# Designing a minibinder against Agrobacterium larrymoorei acylphosphatase

A methionine on a helix of the target, acylphosphatase from Agrobacterium larrymoorei, lay at the heart of the binding site. Leucines and phenylalanines of the 93-residue starting minibinder gathered around it, with charged residues farther out. All structures and outcomes here were computed rather than measured, with effects on binding estimated from modelled interfaces.

Target sequence: MVISHHQFPAPDHPWDNGPAIRKERMTILGSLDTRSFLPWINRHAAKLGLEQHIQHADQARIELILSGPVELIDAMEMGCSLGPINVWVEDIQRAEAVDQSV

Starting binder: QKIYKYRIYRLLKLFYRLFYRLASDPEKAIYLLEKFIKKLGRKISKRFGEKKTYEFYFNVGGHKIRLVVDPDDDDDDDDIDELMDLFAEFFKK

A model of the two together, with the target as the first chain:
């Protein structure tokens, strides 16, 4: 079955200026074994050089704040979408974490 | 099903943004993408018990990629630690 036919244009890419530092909330939804997934998240965020703070974790939902270059947050999402063996991820949502506006 | 199409599309979008950082070694970049897509396909196959072969066609930065995910292919288990290590190596430079 051929189910994906995607073509990505060659961008006029800005990466030569260095990646932007982002602070993002990542919400992971699925059937999550947090006993294995939380240490996995800590290990891989550290390997990528991302600062991370888990704000909520249960077997259906993990919320964390990630800080670092946006490309590394992208790589973290790619990894989290698979995770360790006892984890089934259904969706990952990302939102820019907004500092206190007051 | 539609779930794997959405997740594959999301991975491709993320990989596209990373590809130009990896473009100095395009064979390695394609290897990483293939391994991620294959591991996702195997997780889907295990989750839903499906034994369907999936084909994906991509054009990433002018490189045409044909990827076949076969549930009978014993390519690797679900361990992605090696792939995450490779990402970390690319961004140390």
């Amino acid at each position: 079955m051929v189910i994906s036919h995607h073509q990505f244009p060659a961008p006029d890419h800005p990466w030569d200026n260095g990646p932007a530092i982002r602070k993002e909330r990542m919400t992971i939804l699925g059937s999550l074994d947090t006993r294995s997934f939380l240490p996995w998240i800590n290990r891989h965020a550290a390997k990528l050089g991302l600062e991370q703070h888990i704000q909520h974790a249960d077997q259906a939902r993990i919320e964390l704040i990630l800080s670092g270059p946006v490309e590394l947050i992208d790589a973290m999402e790619m990894g989290c979408s698979l995770g360790p063996i006892n984890v089934w991820v259904e969706d990952i949502q990302r939102a820019e974490a907004v500092d206190q506006s007051v | 099903q539609k779930i794997y199409k959405y997740r594959i599309y999301r991975l491709l979008k993320l990989f596209y943004r990373l590809f130009y950082r990896l473009a100095s070694d395009p064979e390695k970049a394609i290897y990483l993408l293939e391994k991620f897509i294959k591991k996702l396909g195997r997780k889907i196959s295990k989750r839903f018990g499906e034994k369907k072969t999936y084909e994906f066609y991509f054009n990433v930065g002018g490189h045409k990629i044909r990827l076949v995910v076969d549930p009978d292919d014993d390519d690797d288990d679900d361990d992605i630690d090696e792939l995450m290590d490779l990402f970390a190596e690319f961004f140390k430079k």

That methionine was target Met78. Below, target residues are marked as such, and all others belong to the binder.

Variant 1. With p.Arg47Lys/p.Gly61Asp, predicted binding was about the same as for the starting design, which remained the running best. Lys47 in helix 2 rested against target Trp88 as arginine had, suggesting that either long side chain could cover the ring. Loop position 61 made no lasting contact in either form.

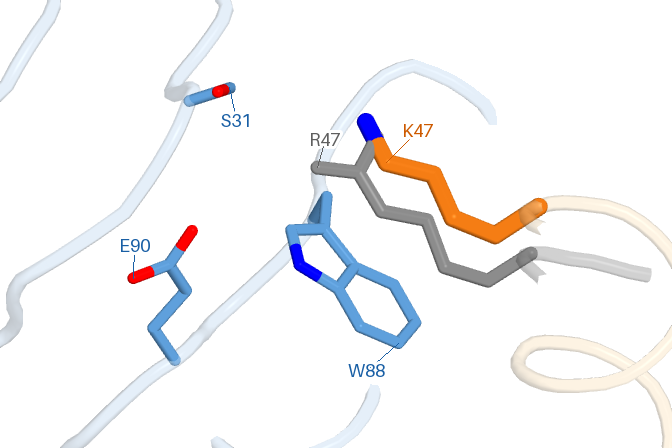
The p.Arg47Lys edit, with the old side chain gray, the new one orange, and target Ser31, Trp88 and Glu90 blue. Throughout, dashed lines are the polar contacts of just the one model drawn; the text follows the consensus of the predictions, so the two can differ.

Variant 2. The edits p.Lys43Gln/p.Glu55Leu/p.Ala88Glu left predicted affinity essentially unchanged and were not kept. Lys43 had hydrogen-bonded to the backbone of target Leu82, Pro84 and Val87, whereas glutamine kept only the bond to target Leu82. Glu88 in helix 3 gained a hydrogen bond to target His44, and Leu55 still paired with the target's N-terminal backbone. Gains and losses may have cancelled.

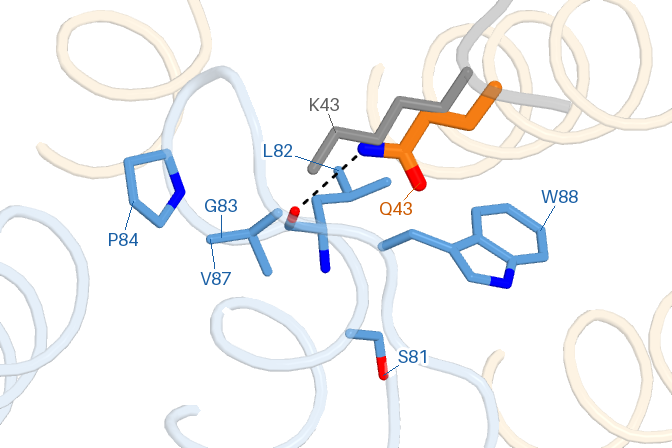
The p.Lys43Gln edit beside target Leu82, Pro84, Val87 and Trp88.

Variant 3. With p.Ile8Val/p.Lys39Tyr, predicted binding was stronger, and this became the running best. Lys39 in helix 2 had only grazed target Leu82. Tyrosine lay against target Leu82 and Ile85 and hydrogen-bonded to the backbone of target Gly83 and Ile85. A ring with a polar tip plausibly suited this loop's greasy side chains and exposed backbone, although Val8, which made no steady contact, could also have contributed.

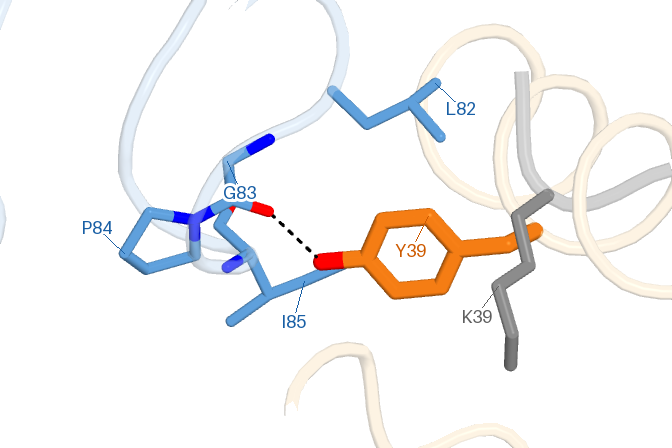
The p.Lys39Tyr edit beside target Leu82, Gly83, Pro84 and Ile85.

Variant 4. The combination p.Lys2Pro/p.Asn59Glu/p.Lys93Gln was favored by the calculation and carried forward. Asn59 in strand 1 had leaned on target Gln7, while glutamate merely brushed target His6 and Gln7. Positions 2 and 93 had no steady partners before or after. The contacts did not explain the gain.

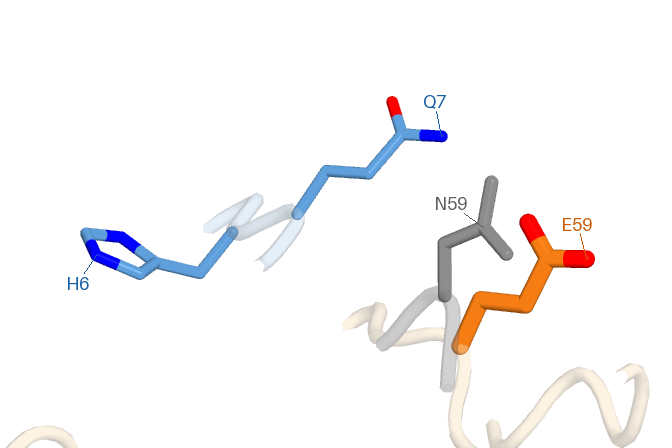
The p.Asn59Glu edit near target His6 and Gln7.

Variant 5. After p.Lys35Leu/p.Arg47Lys/p.Phe91Leu, predicted affinity decreased, so the running best stood. Phe91 in helix 3 had touched target Leu72 and Ala75, but leucine reached only the former. Lys47 stayed on target Trp88, and position 35 remained out of contact. The binder also shifted and Asp85 lost its packing against target Lys47, leaving no single clear cause.

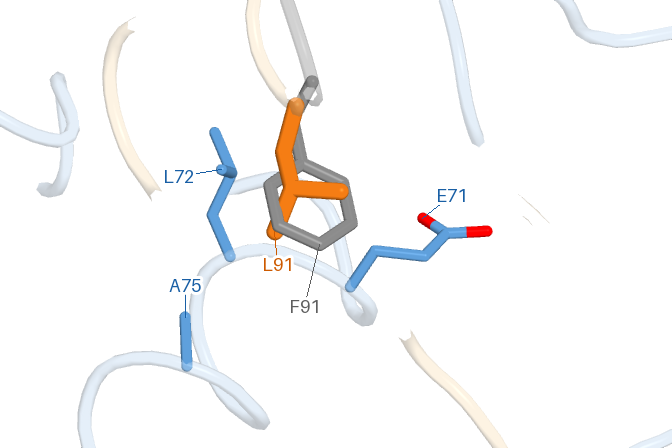
The p.Phe91Leu edit near target Glu71, Leu72 and Ala75, with the old binder superimposed on the new pose.

Variant 6. After p.Tyr9Lys/p.Pro26Glu/p.Phe91Leu, predicted affinity increased, giving a new running best. Position 9 lost its contact with target His6, position 26 had none, and Leu91 again touched only target Leu72. Elsewhere, Tyr20 gained a hydrogen bond to target Glu71 and Ala88 settled against target Leu48, so the benefit may have been indirect. Having appeared in both a loss and a gain, Leu91 could not take the credit.

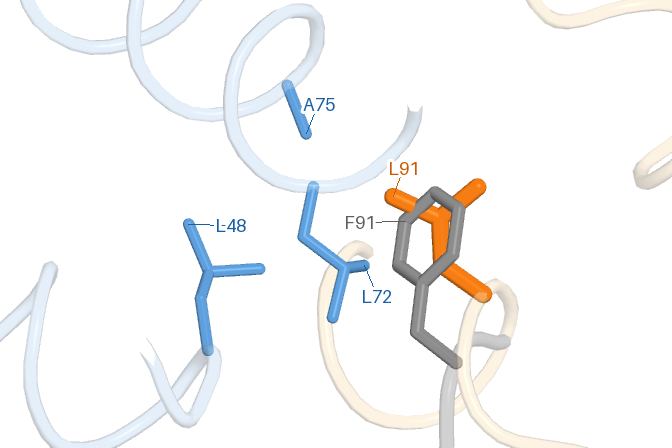
The p.Phe91Leu edit among target Leu48, Leu72 and Ala75.

Variant 7. The edits p.Tyr20Lys/p.Lys46Trp/p.Asp85Met made predicted binding far weaker and were dropped. Lys20 gave up tyrosine's bond to target Glu71, and Met85 replaced a salt bridge to target Lys47 with simple packing. The binder moved, and Arg7 lost its bonds to the target backbone. New contacts from Trp46 to target Ile85 and Asn86 apparently could not repay these polar losses.

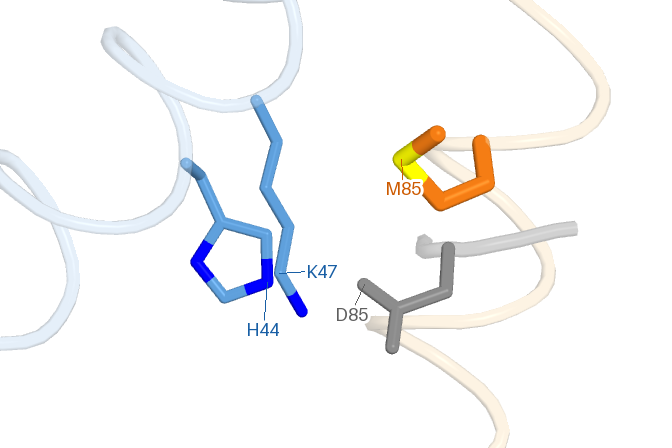
The p.Asp85Met edit beside target His44 and Lys47.

Variant 8. The set p.Arg7Lys/p.Arg21Tyr/p.Asp81Pro was strongly disfavored by the calculation and discarded. Arg7 in helix 1 had bridged the backbone of target Ser81 and Val89, but lysine's smaller head bonded only to the latter. Tyr21 exchanged a salt bridge with target Glu71 for a hydrogen bond. Pro81 lost aspartate's salt bridge to target Arg43 and hydrogen bonds to target Trp40 and His44, and may also have disturbed helix 3.

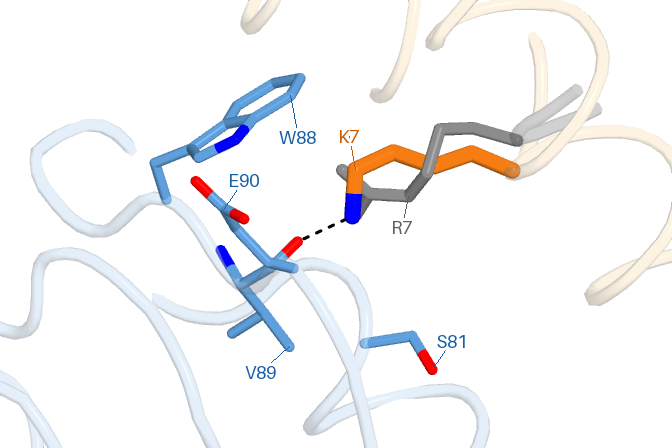
The p.Arg7Lys edit near target Ser81, Trp88 and Val89.

Variant 9. For p.Arg10Ser/p.Asp85Ser/p.Lys92Tyr, predicted binding was weaker than for the running best. Ser10 lost the salt bridge to target Asp91, and Ser85 reduced the one with target Lys47 to a hydrogen bond. Tyr92 moved a backbone bond from target Lys47 to target Leu48 and added contact with target Leu72. Short, neutral serines were probably poor substitutes for charged partners.

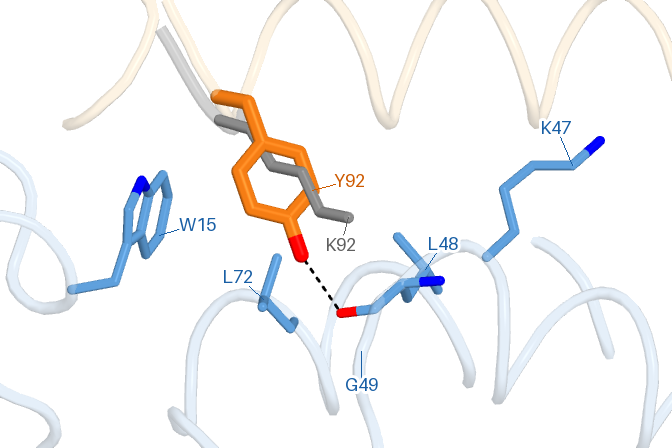
The p.Lys92Tyr edit near target Lys47, Leu48 and Leu72, with the old binder superimposed on the new pose.

Variant 10. With p.Leu40Phe/p.Arg42Met/p.Lys43Arg, predicted affinity decreased sharply, and the binder could not be placed reliably. In the running best, Leu40 and Lys43 both met target Leu82, with the lysine also bonding to the adjoining backbone, while Arg42 had no steady partner. Larger side chains might have crowded this spot, but that remained conjecture.

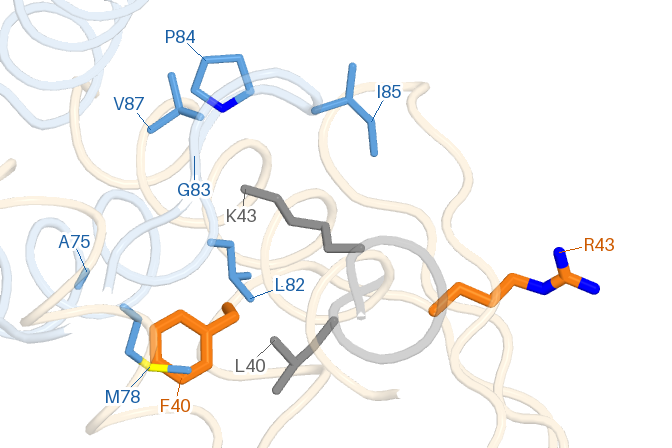
The p.Leu40Phe/p.Lys43Arg edits near target Met78, Leu82 and Pro84, with the variant overlaid on the earlier pose.

Variant 11. The edits p.Leu11Phe/p.Tyr39Phe/p.Lys92Ile gave much weaker predicted binding and were set aside. Lacking a hydroxyl, Phe39 stayed against target Leu82 but lost the backbone bonds to target Gly83 and Ile85. Ile92 likewise kept contact with target Leu48 but lost the backbone bond to target Lys47. Phe11 still met target Met78 and now reached target Leu82. Lost hydrogen bonds were a plausible cause, as was added bulk at position 11.

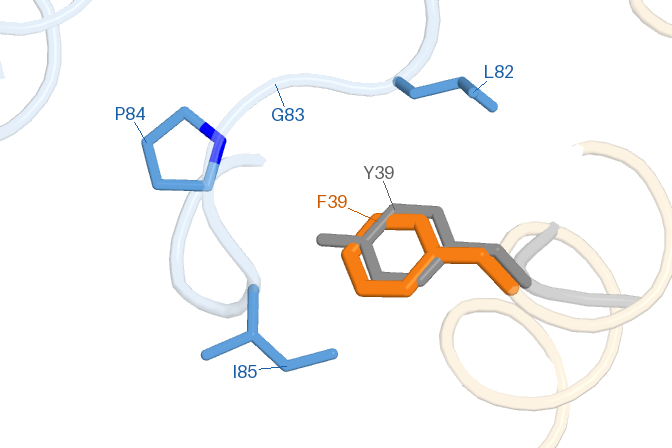
The p.Tyr39Phe edit beside target Leu82, Gly83 and Ile85.

Variant 12. The combination p.Ile3Ala/p.Phe15Leu/p.Leu18Val, all in helix 1, was heavily disfavored by the calculation. Ala3 lost a glancing contact with target Trp88, and Leu15 remained on target Met78. Val18 left target Glu71, kept target Ala75 and picked up target Asp74 and Met78. Smaller side chains may have reseated the helix, since Tyr20's hydrogen bond and Arg21's salt bridge to target Glu71 both disappeared.

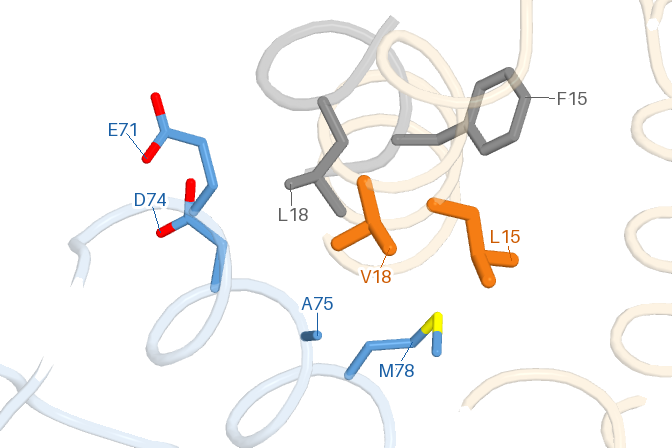
The p.Phe15Leu/p.Leu18Val edits facing target Glu71, Asp74, Ala75 and Met78.

Variant 13. Under p.Arg21Lys/p.Leu40Ala/p.Lys46Gly, predicted binding was far weaker, and no dependable bound arrangement emerged. Arg21 had paired with target Glu71, Leu40 had covered target Leu82, and Lys46 had skimmed target Ile85. Alanine might have left a cavity and glycine loosened helix 2, though neither idea could be checked against new contacts.

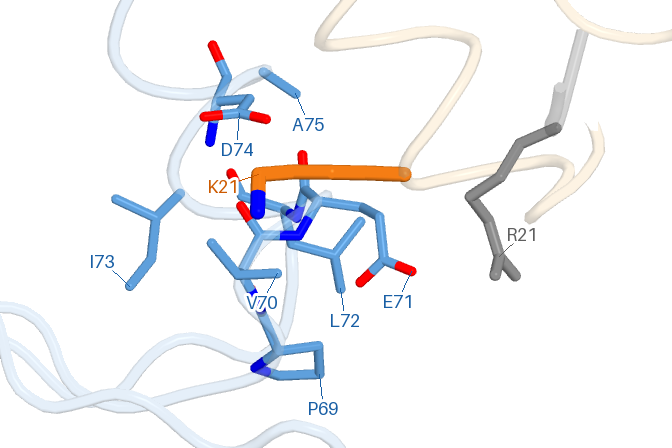
The p.Arg21Lys edit near target Glu71 and Asp74, with the variant overlaid on the earlier pose.

Variant 14. Introducing p.Leu40Met/p.Asp81Trp/p.Asp85Tyr greatly decreased predicted affinity. Met40 preserved contact with target Leu82, but the aromatic residues erased the salt bridges to target Arg43 and Lys47. In a shifted pose, Trp81 lay against target His44, Lys47 and Leu48, while Tyr85 found no steady partner. This basic patch seemed to prefer complementary charge to bulk.

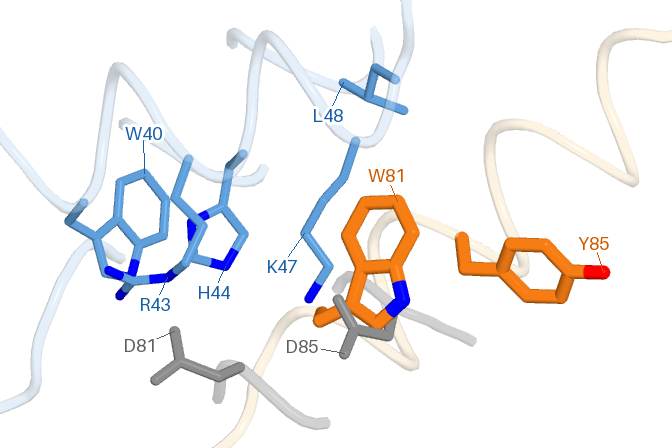
The p.Asp81Trp/p.Asp85Tyr edits facing target Trp40, Arg43, His44 and Lys47.

Variant 15. The edits p.Arg17Gly/p.Lys43Met/p.Leu91Met were strongly disfavored by the calculation. Gly17 lost the salt bridge to target Asp74. Met43 still touched target Leu82 but had no amino group to bond to the target backbone. Met91 added target Glu71 to its contact with target Leu72. The binder also shifted and Arg10 parted from target Asp91, so several polar losses probably added up.

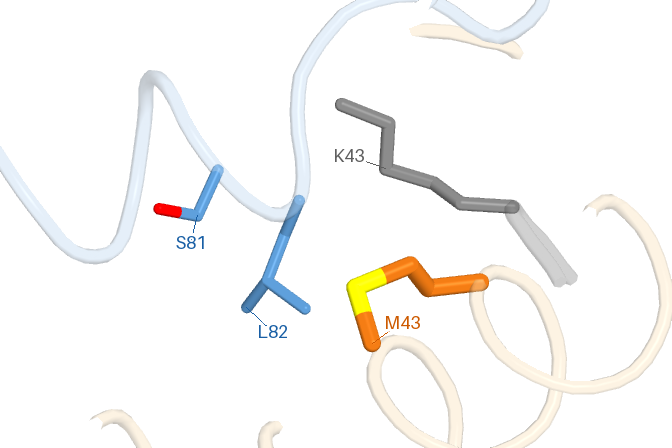
The p.Lys43Met edit near target Ser81 and Leu82, with the old binder superimposed on the new pose.

Variant 16. With p.Ile3Glu/p.Arg21Tyr/p.Met84Glu, predicted binding was much weaker, and the binder's placement was uncertain. Met84 had nestled among target Trp40, His44 and Gly79, where burying a charge could be costly. Replacing Arg21, the partner of target Glu71, or Ile3, which grazed target Trp88, might also have mattered.

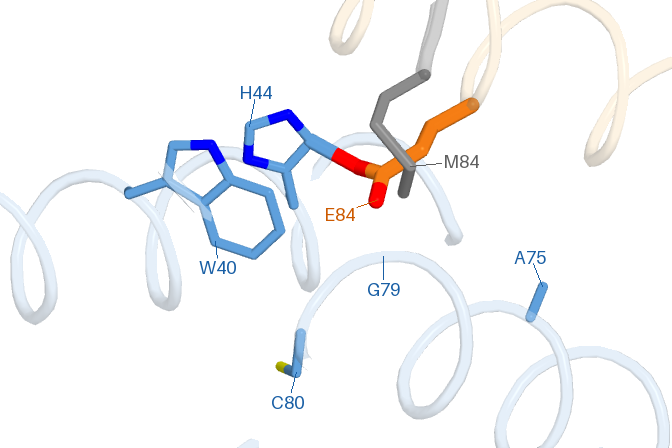
The p.Met84Glu edit near target Trp40, His44 and Gly79, with the variant overlaid on the earlier pose.

Variant 17. Following p.Arg7Gln/p.Arg17Asp/p.Lys46Arg, predicted affinity decreased steeply. Gln7 rested on target Trp88 without arginine's backbone bonds. Asp17 lost the salt bridge to target Asp74 and may have been repelled by it. Arg46 made fuller contact with target Ile85, but Arg10 separated from target Asp91, and Leu18 from target Glu71 and Ala75.

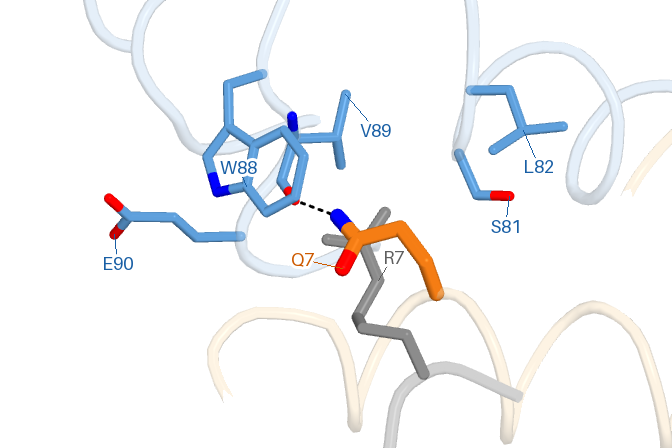
The p.Arg7Gln edit near target Ser81, Trp88 and Val89.

The overall best was variant 6, which had a confidently modelled interface and far stronger predicted binding than the start. It carried p.Lys2Pro/p.Ile8Val/p.Tyr9Lys/p.Pro26Glu/p.Lys39Tyr/p.Asn59Glu/p.Phe91Leu/p.Lys93Gln.

Final binder: QPIYKYRVKRLLKLFYRLFYRLASDEEKAIYLLEKFIKYLGRKISKRFGEKKTYEFYFEVGGHKIRLVVDPDDDDDDDDIDELMDLFAEFLKQ

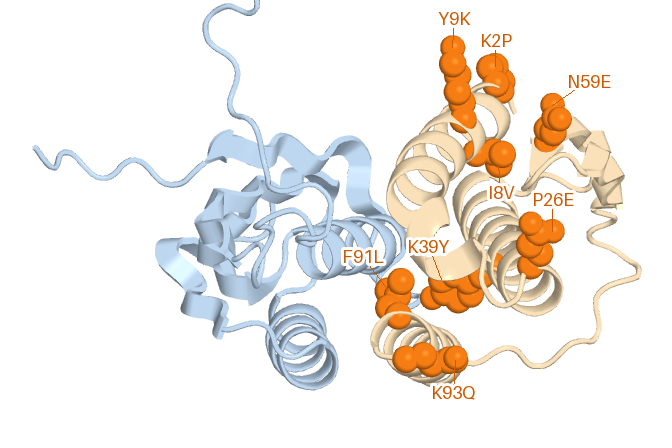
The final complex, with the target pale blue, the binder pale orange, and side chains that differ from the start as orange spheres.

Because edits always came in groups, the preferences at single positions remained inferences. The predictions favored a hydrophobic centre, with Leu11, Leu14, Phe15, Phe36 and Phe87 around target Met78, Leu18 on target Ala75, Leu40 on target Leu82, and Met84 beside target Trp40. Next to it, they favored side chains able to donate hydrogen bonds to the target backbone from Ser81 to Val89, namely the binder's Arg7, Tyr39 and Lys43, although Gln43 was tolerated in one combination.

At the rim, the predictions favored complementary charges: Arg10, Arg17 and Arg21 opposite target Asp91, Asp74 and Glu71, and the binder's Asp81 and Asp85 opposite target Arg43 and Lys47. They disfavored combinations that traded these salt bridges for neutral side chains, stripped hydrogen-bonding groups from positions 39 or 43, resized the central hydrophobic residues, or put a charge among them.